Interviewer: The target is a DUF5069 domain-containing protein from Verrucomicrobiota, possibly a single domain of it: MIPCNVAGPLGVLHLPRLWLKVSLESVGKLAAGYPGIGKGFDQIVIDALGLNADAIRAFVKEKHPTYAEFETWVQAQPGVKLDRANIYKLNSIVLGYHHSDEVRKNILAAAGYPDTGTVTGAAVELNALDDWASFHAAVLK

The starting design is a nanobody, numbered sequentially along its chain: QVQLVESGGGLVQAGGSLRLSCAASGSISMFEFEGWYRQAPGKQRELVAAIIVGGMLRYADSVKGRFTLSRDNAKNTVYLQMNSLKPEDTAVYYCNVEDDKEYWGQGTQVTVSS

The two are predicted to dock like this:
Amino acid sequence: MIPCNVAGPLGVLHLPRLWLKVSLESVGKLAAGYPGIGKGFDQIVIDALGLNADAIRAFVKEKHPTYAEFETWVQAQPGVKLDRANIYKLNSIVLGYHHSDEVRKNILAAAGYPDTGTVTGAAVELNALDDWASFHAAVLK
Amino acid sequence: QVQLVESGGGLVQAGGSLRLSCAASGSISMFEFEGWYRQAPGKQRELVAAIIVGGMLRYADSVKGRFTLSRDNAKNTVYLQMNSLKPEDTAVYYCNVEDDKEYWGQGTQVTVSS
């Protein structure tokens, strides 16, 4: 699964994950409980770029585009908002999402990473650290 | 797996107040969407209030000014403070969260008598 803090060439974080989930939905391979287009980051990206969720589903279902074809289609959408300021604002929402201090401390402790007061609550960084610690525990330990 | 434990429902007179709680447990460290839906008999489930990733609060028009959604991050709990309750607020209230997967609570009954 593509994480939410990955961007393709267009520079829009989360857009690859949106494409992947909608693509999996279109072929009936999205795991149970996962929405193709969710109510959180998926919809935030769609709204910020001035896209339409139904149009995305229709295009992906009809064409089964590669990610490159998907980004090309996005750029061609009437009224799409791809100016630098809008993309930076959108990406800052994704990157700026924070865990509670309690969750931050728990992740650091579980990963064996010292809590010296300099590690932020930024979810994209903490989730990655947590995923890597889980990988090590499950696979290499 | 995320488990949602709802509480705070009950019977109240019109004009009264209730506070619903939804405590989340499990290994999930963040939610992209947290909120409350309600469903009255014979009606579709409708969004009442939500906290969306990025800090945005959303309320149904019918509850704006009367309901307040808040979060206690230390307890991983979302609260819905319901003031100035009306008989039309009578419904089963469901906690709903989304982080990659969507989870629902079992529901708590709120009944507002005239």

How does it sit on the target?

Designer: It has no dependable placement. Every structure and outcome here is a computed view of the interface, with nothing measured at the bench. Each design is compared with the parent sequence, meaning the best one so far.

Interviewer: Up, down or flat: what does p.Lys101Val do to predicted binding?

Designer: Down. This trades a positive charge in CDR3 for a small branched hydrocarbon. Neither version settles on the target, so no contact explains the drop.

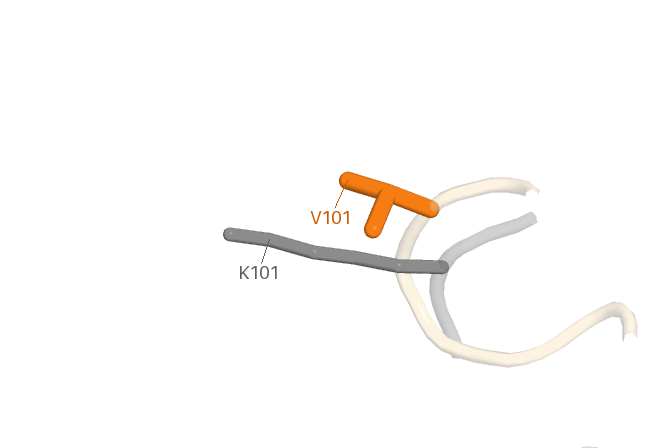
The p.Lys101Val site, with the old binder overlaid on the new pose and no target residue near enough to draw; close-ups show old side chains gray, new ones orange and target residues blue. Only one of the repeated predictions is pictured each time, with dashes for its possible hydrogen bonds; the discussion ignores those that don't recur across predictions.

Interviewer: Could p.Val53Asp give a tighter hold?

Designer: No, the predicted hold is looser. A hydrophobic CDR2 residue becomes an acid, and the placement remains uncertain.

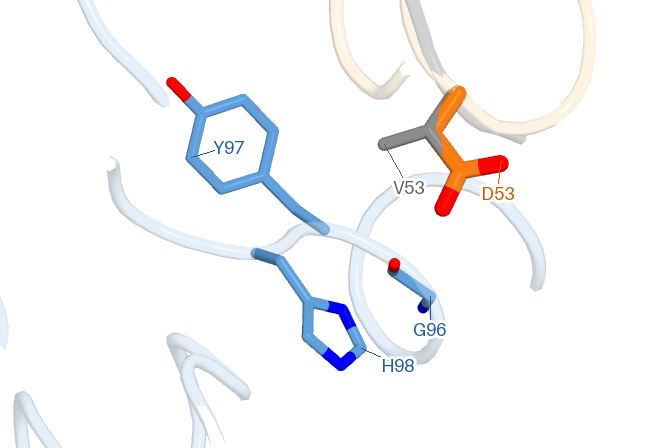
The p.Val53Asp edit near target Gly96, Tyr97 and His98, with the old binder overlaid on the new pose.

Interviewer: With p.Ser29Ile and p.Val53Pro together, does it bind more tightly or more loosely?

Designer: More loosely, by prediction. CDR1 gains hydrophobic bulk and CDR2 a backbone-restricting proline. No reliable pose emerges, and I can't separate their effects.

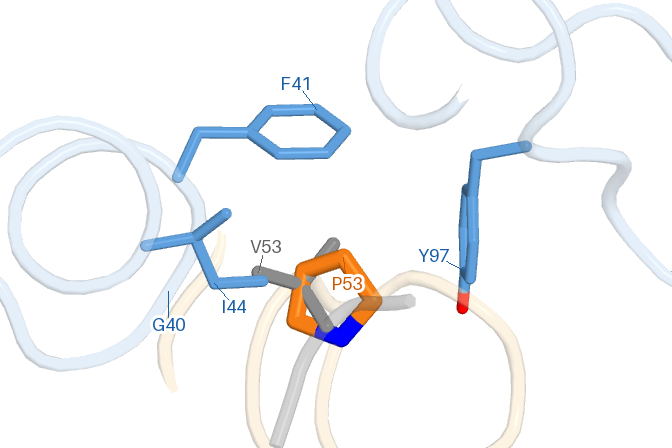
The p.Val53Pro edit with target Gly40, Phe41, Ile44 and Tyr97.

Interviewer: Is binding better after p.Glu98Gln, or not?

Designer: It's predicted to be worse. This CDR3 side chain keeps its size and loses its charge, but there are still no trustworthy contacts to interpret. The starting design remains the parent sequence.

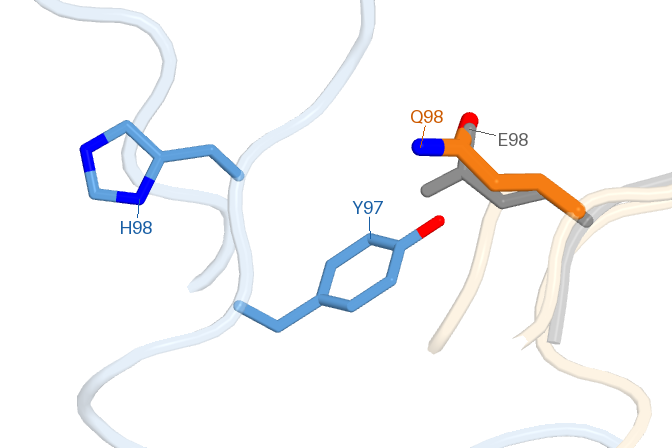
The p.Glu98Gln edit near target Tyr97 and His98, with the old binder overlaid on the new pose.

Interviewer: How does p.Met30Asp alter recognition of the target?

Designer: Predicted recognition improves, and a definite pose appears. In CDR1, Asp30 hydrogen bonds to target His99 and Ser100, including the Ser100 backbone, and nestles against both and Val103. A short polar side chain probably suits this loop's hydrogen-bonding groups better than methionine does. This becomes the parent sequence.

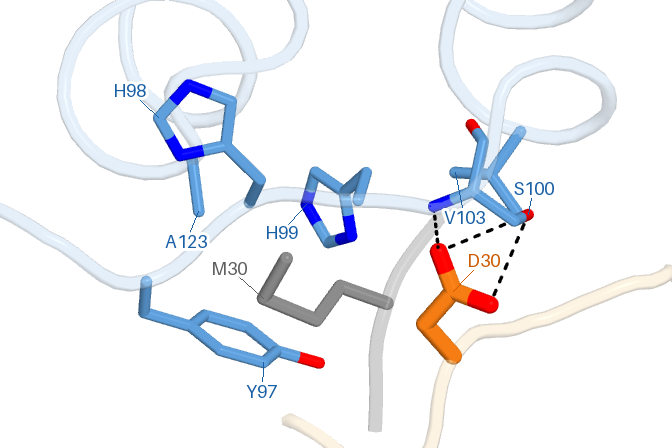
The p.Met30Asp edit with target Tyr97, His98, His99, Ser100, Val103 and Ala123.

Interviewer: Does p.Glu102Ser send predicted binding up, down or nowhere?

Designer: Sharply down. The binder's Glu102, in CDR3, forms a salt bridge with target Lys39 and a backbone-to-backbone hydrogen bond with Gly33. With serine, the pose becomes unreliable. Serine could still make the backbone bond, so the missing charge and reach are the likelier cause.

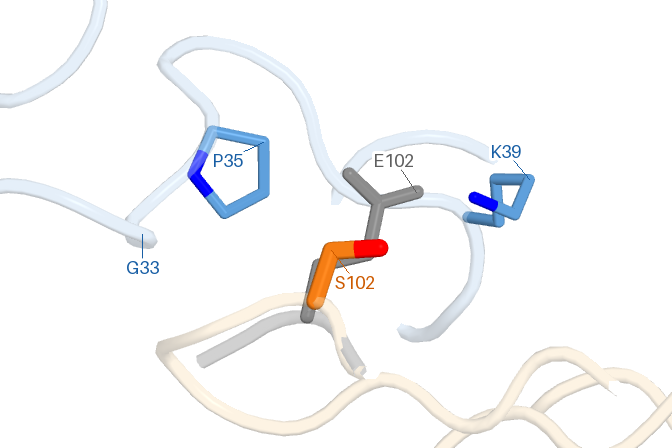
The p.Glu102Ser edit with target Gly33, Pro35 and Lys39, the variant overlaid on the earlier pose.

Interviewer: Could p.Val53Ile strengthen the grip?

Designer: No, the modelled grip weakens. Val53 rests against target Gly40, Phe41 and Tyr97, while isoleucine leaves no clear pose. Since one extra carbon hurts, and the aspartate and proline designs also lose ground, I infer a snug hydrophobic spot suited to valine.

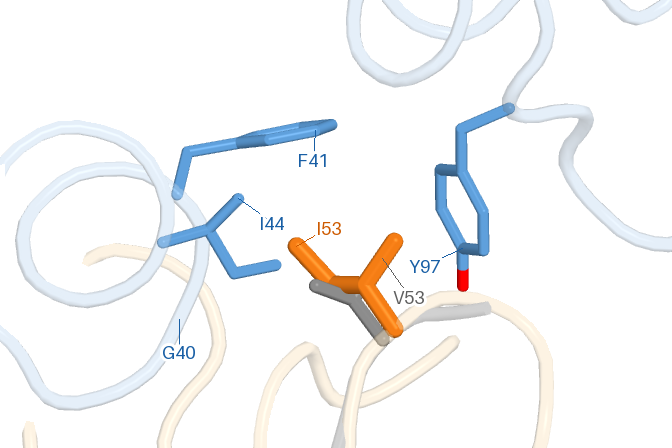
The p.Val53Ile edit with target Gly40, Phe41, Ile44 and Tyr97.

Interviewer: Is binding tighter or looser with p.Ile52Phe?

Designer: Much looser, in the prediction. Ile52 in CDR2 lies against Ile44 on a target helix. Phenylalanine is also hydrophobic, yet the placement is lost, perhaps because its broad, rigid ring doesn't fit.

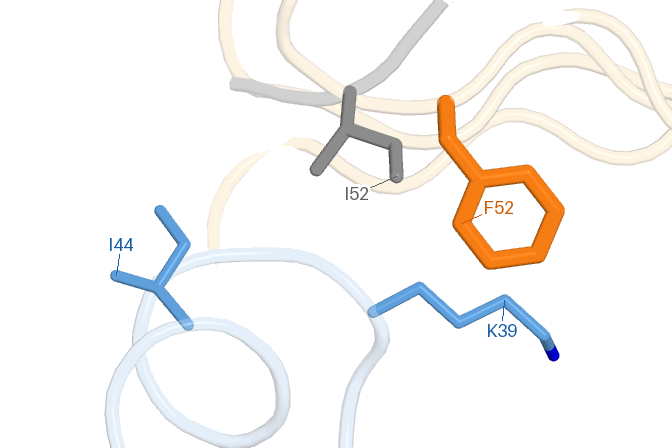
The p.Ile52Phe edit with target Lys39 and Ile44.

Interviewer: Is binding any better with p.Asp30Glu plus p.Arg58Ser?

Designer: No, it's predicted to be far worse, with no settled pose. Asp30 bonds to target His99 and Ser100, whereas Arg58 in CDR2 only grazes target Asp47. Glutamate may be too long for those bonds, but removing the arginine could matter too.

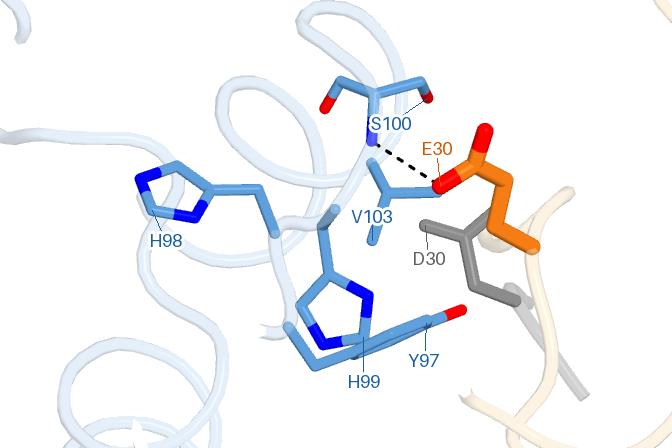
The p.Asp30Glu edit with target Tyr97, His98, His99, Ser100 and Val103.

Interviewer: What does p.Phe33Asp do to recognition?

Designer: It worsens greatly in the model. Phe33 in CDR1 leans on target Lys39. An acid might seem a natural partner for lysine, but the pose gives way. The ring probably supplies a useful surface for lysine's hydrocarbon stem.

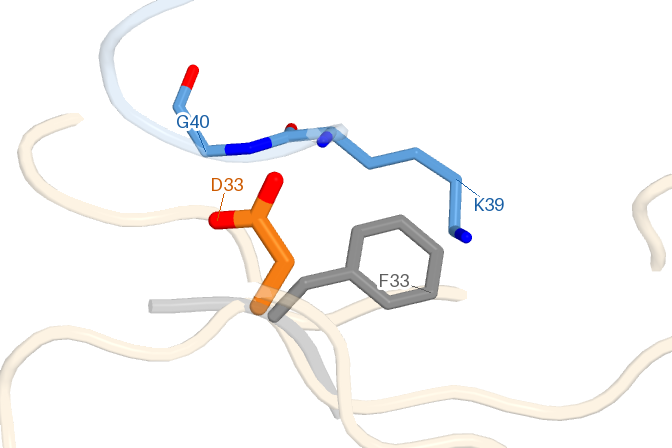
The p.Phe33Asp edit with target Lys39 and Gly40, the variant overlaid on the earlier pose.

Interviewer: Up, down or flat for p.Glu32Tyr?

Designer: Predicted binding goes far down. Glu32 in CDR1 touches target Phe41 and hydrogen bonds to its backbone. Tyrosine gives no dependable pose, plausibly because a bulky ring can't reproduce that bond. The parent sequence still carries only p.Met30Asp.

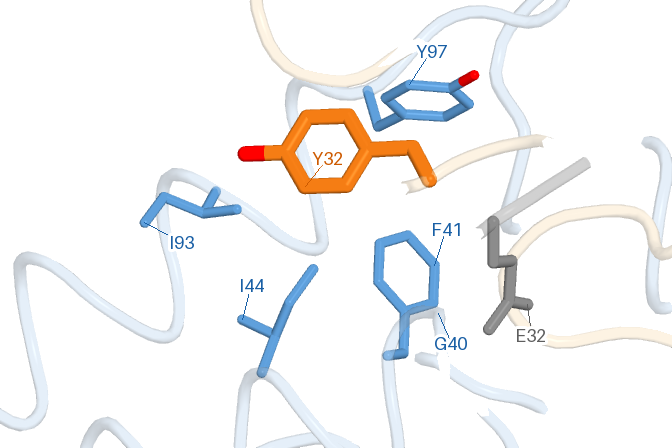
The p.Glu32Tyr edit with target Gly40, Phe41, Ile44, Ile93 and Tyr97.

Interviewer: Could p.Met56Phe tighten the hold?

Designer: Yes, a tighter hold is predicted. Met56 in CDR2 has no consistent contact, while phenylalanine sits against target Ile44, probably covering exposed hydrophobic surface. The backbone of binder Asp30 also gains a hydrogen bond to target Tyr97. The edit joins the parent sequence.

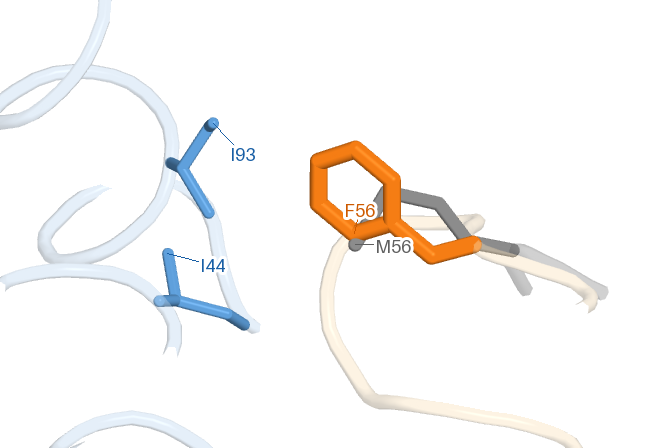
The p.Met56Phe edit with target Ile44 and Ile93.

Interviewer: Does the p.Phe33Ser design bind more tightly or more loosely?

Designer: More loosely, as computed. Serine still touches target Lys39, but the pose shifts. Binder Glu32 gains a hydrogen bond to target Tyr97, while Asp30 loses its bonds to Tyr97 and His99. Asp30 also ends up against the target's like-charged Glu102, which binder Ile28 no longer touches. As with aspartate here, losing the ring seems to unsettle the whole binder.

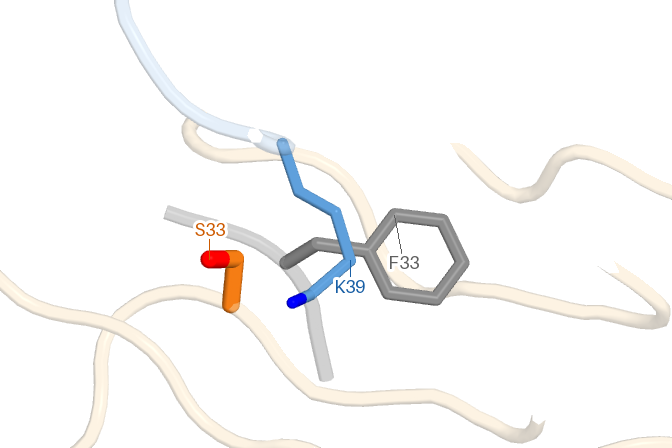
The p.Phe33Ser edit with target Lys39.

Interviewer: Is binding better after p.Asp30Met, or not?

Designer: Predicted binding is far worse. The restored methionine touches target Tyr97, His99 and Val103, but this position's hydrogen bonds all disappear, suggesting that packing alone is insufficient. Binder Ile28 also leaves target Glu102, and binder Asp100 comes near the like-charged target Asp131. The parent sequence keeps Asp30.

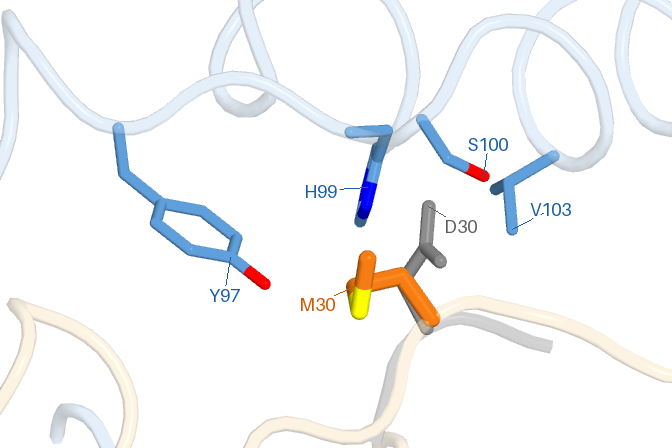
The p.Asp30Met edit with target Tyr97, His99, Ser100 and Val103.

Interviewer: How do p.Asp30Ser and p.Gly55Arg together change recognition?

Designer: Modelled recognition improves, so both are kept. Ser30 retains the hydrogen bond and packing with target His99, giving up the contacts with Tyr97, Ser100 and Val103. In CDR2, Gly55 has no regular partner, and arginine just brushes target Ile93. Binder Val53 gains contact with target Ile44, while Ile28 loses target Glu102. The contacts don't clearly explain the gain, and neither edit can be credited alone.

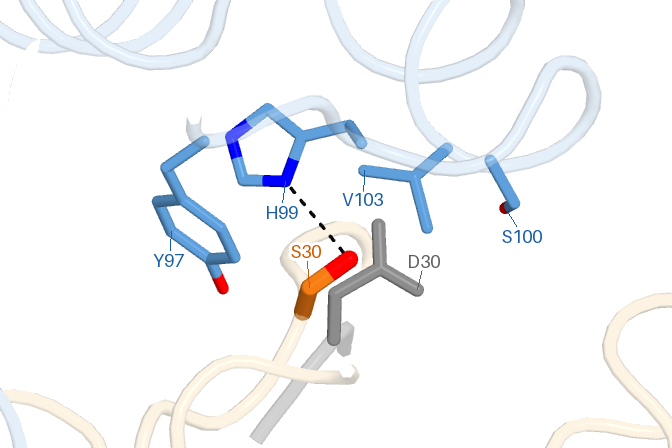
The p.Asp30Ser edit with target Tyr97, His99, Ser100 and Val103.

Interviewer: Which design comes out best overall?

Designer: That one, which differs from the start by p.Met30Ser, p.Gly55Arg and p.Met56Phe. Its predicted binding is far better than the starting design's, though confidence in the interface is only moderate. Its sequence is: QVQLVESGGGLVQAGGSLRLSCAASGSISSFEFEGWYRQAPGKQRELVAAIIVGRFLRYADSVKGRFTLSRDNAKNTVYLQMNSLKPEDTAVYYCNVEDDKEYWGQGTQVTVSS

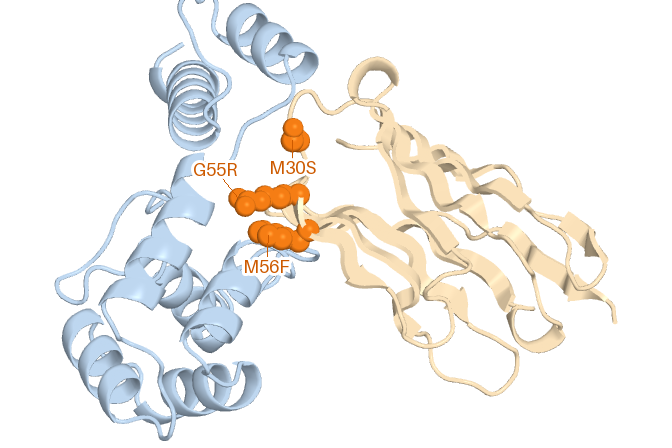
The whole final complex, with the target pale blue, the binder pale orange and side chains that differ from the start as orange spheres.

Interviewer: What does this target want from a binder?

Designer: The predictions favor polar partners and an aromatic ring around the target's Lys39 loop. Binder Glu102 makes the salt bridge, Phe33 rests against the lysine, framework Tyr37 and CDR3 Asn96 hydrogen bond to it, and Glu98 bonds to its backbone. Nearby, binder Asp100 pairs with target Arg17, and Lys101 lies against target Gly33 and Tyr34.

They also favor closely fitted hydrophobic side chains in CDR2. Ile52, Val53 and Phe56 all meet target Ile44, with Val53 also reaching Phe41 and Tyr97, and Phe56 reaching Ile93. Alongside them, binder Glu32 bonds to the target's Phe41 backbone. At binder position 30, the preference appears to be a short polar residue, aspartate or serine, that can hydrogen bond to target His99.

On the binder, the predictions argue against methionine at 30, tyrosine at 32, extra bulk at 52 or 53, and losing either the ring at 33 or the acid at 102.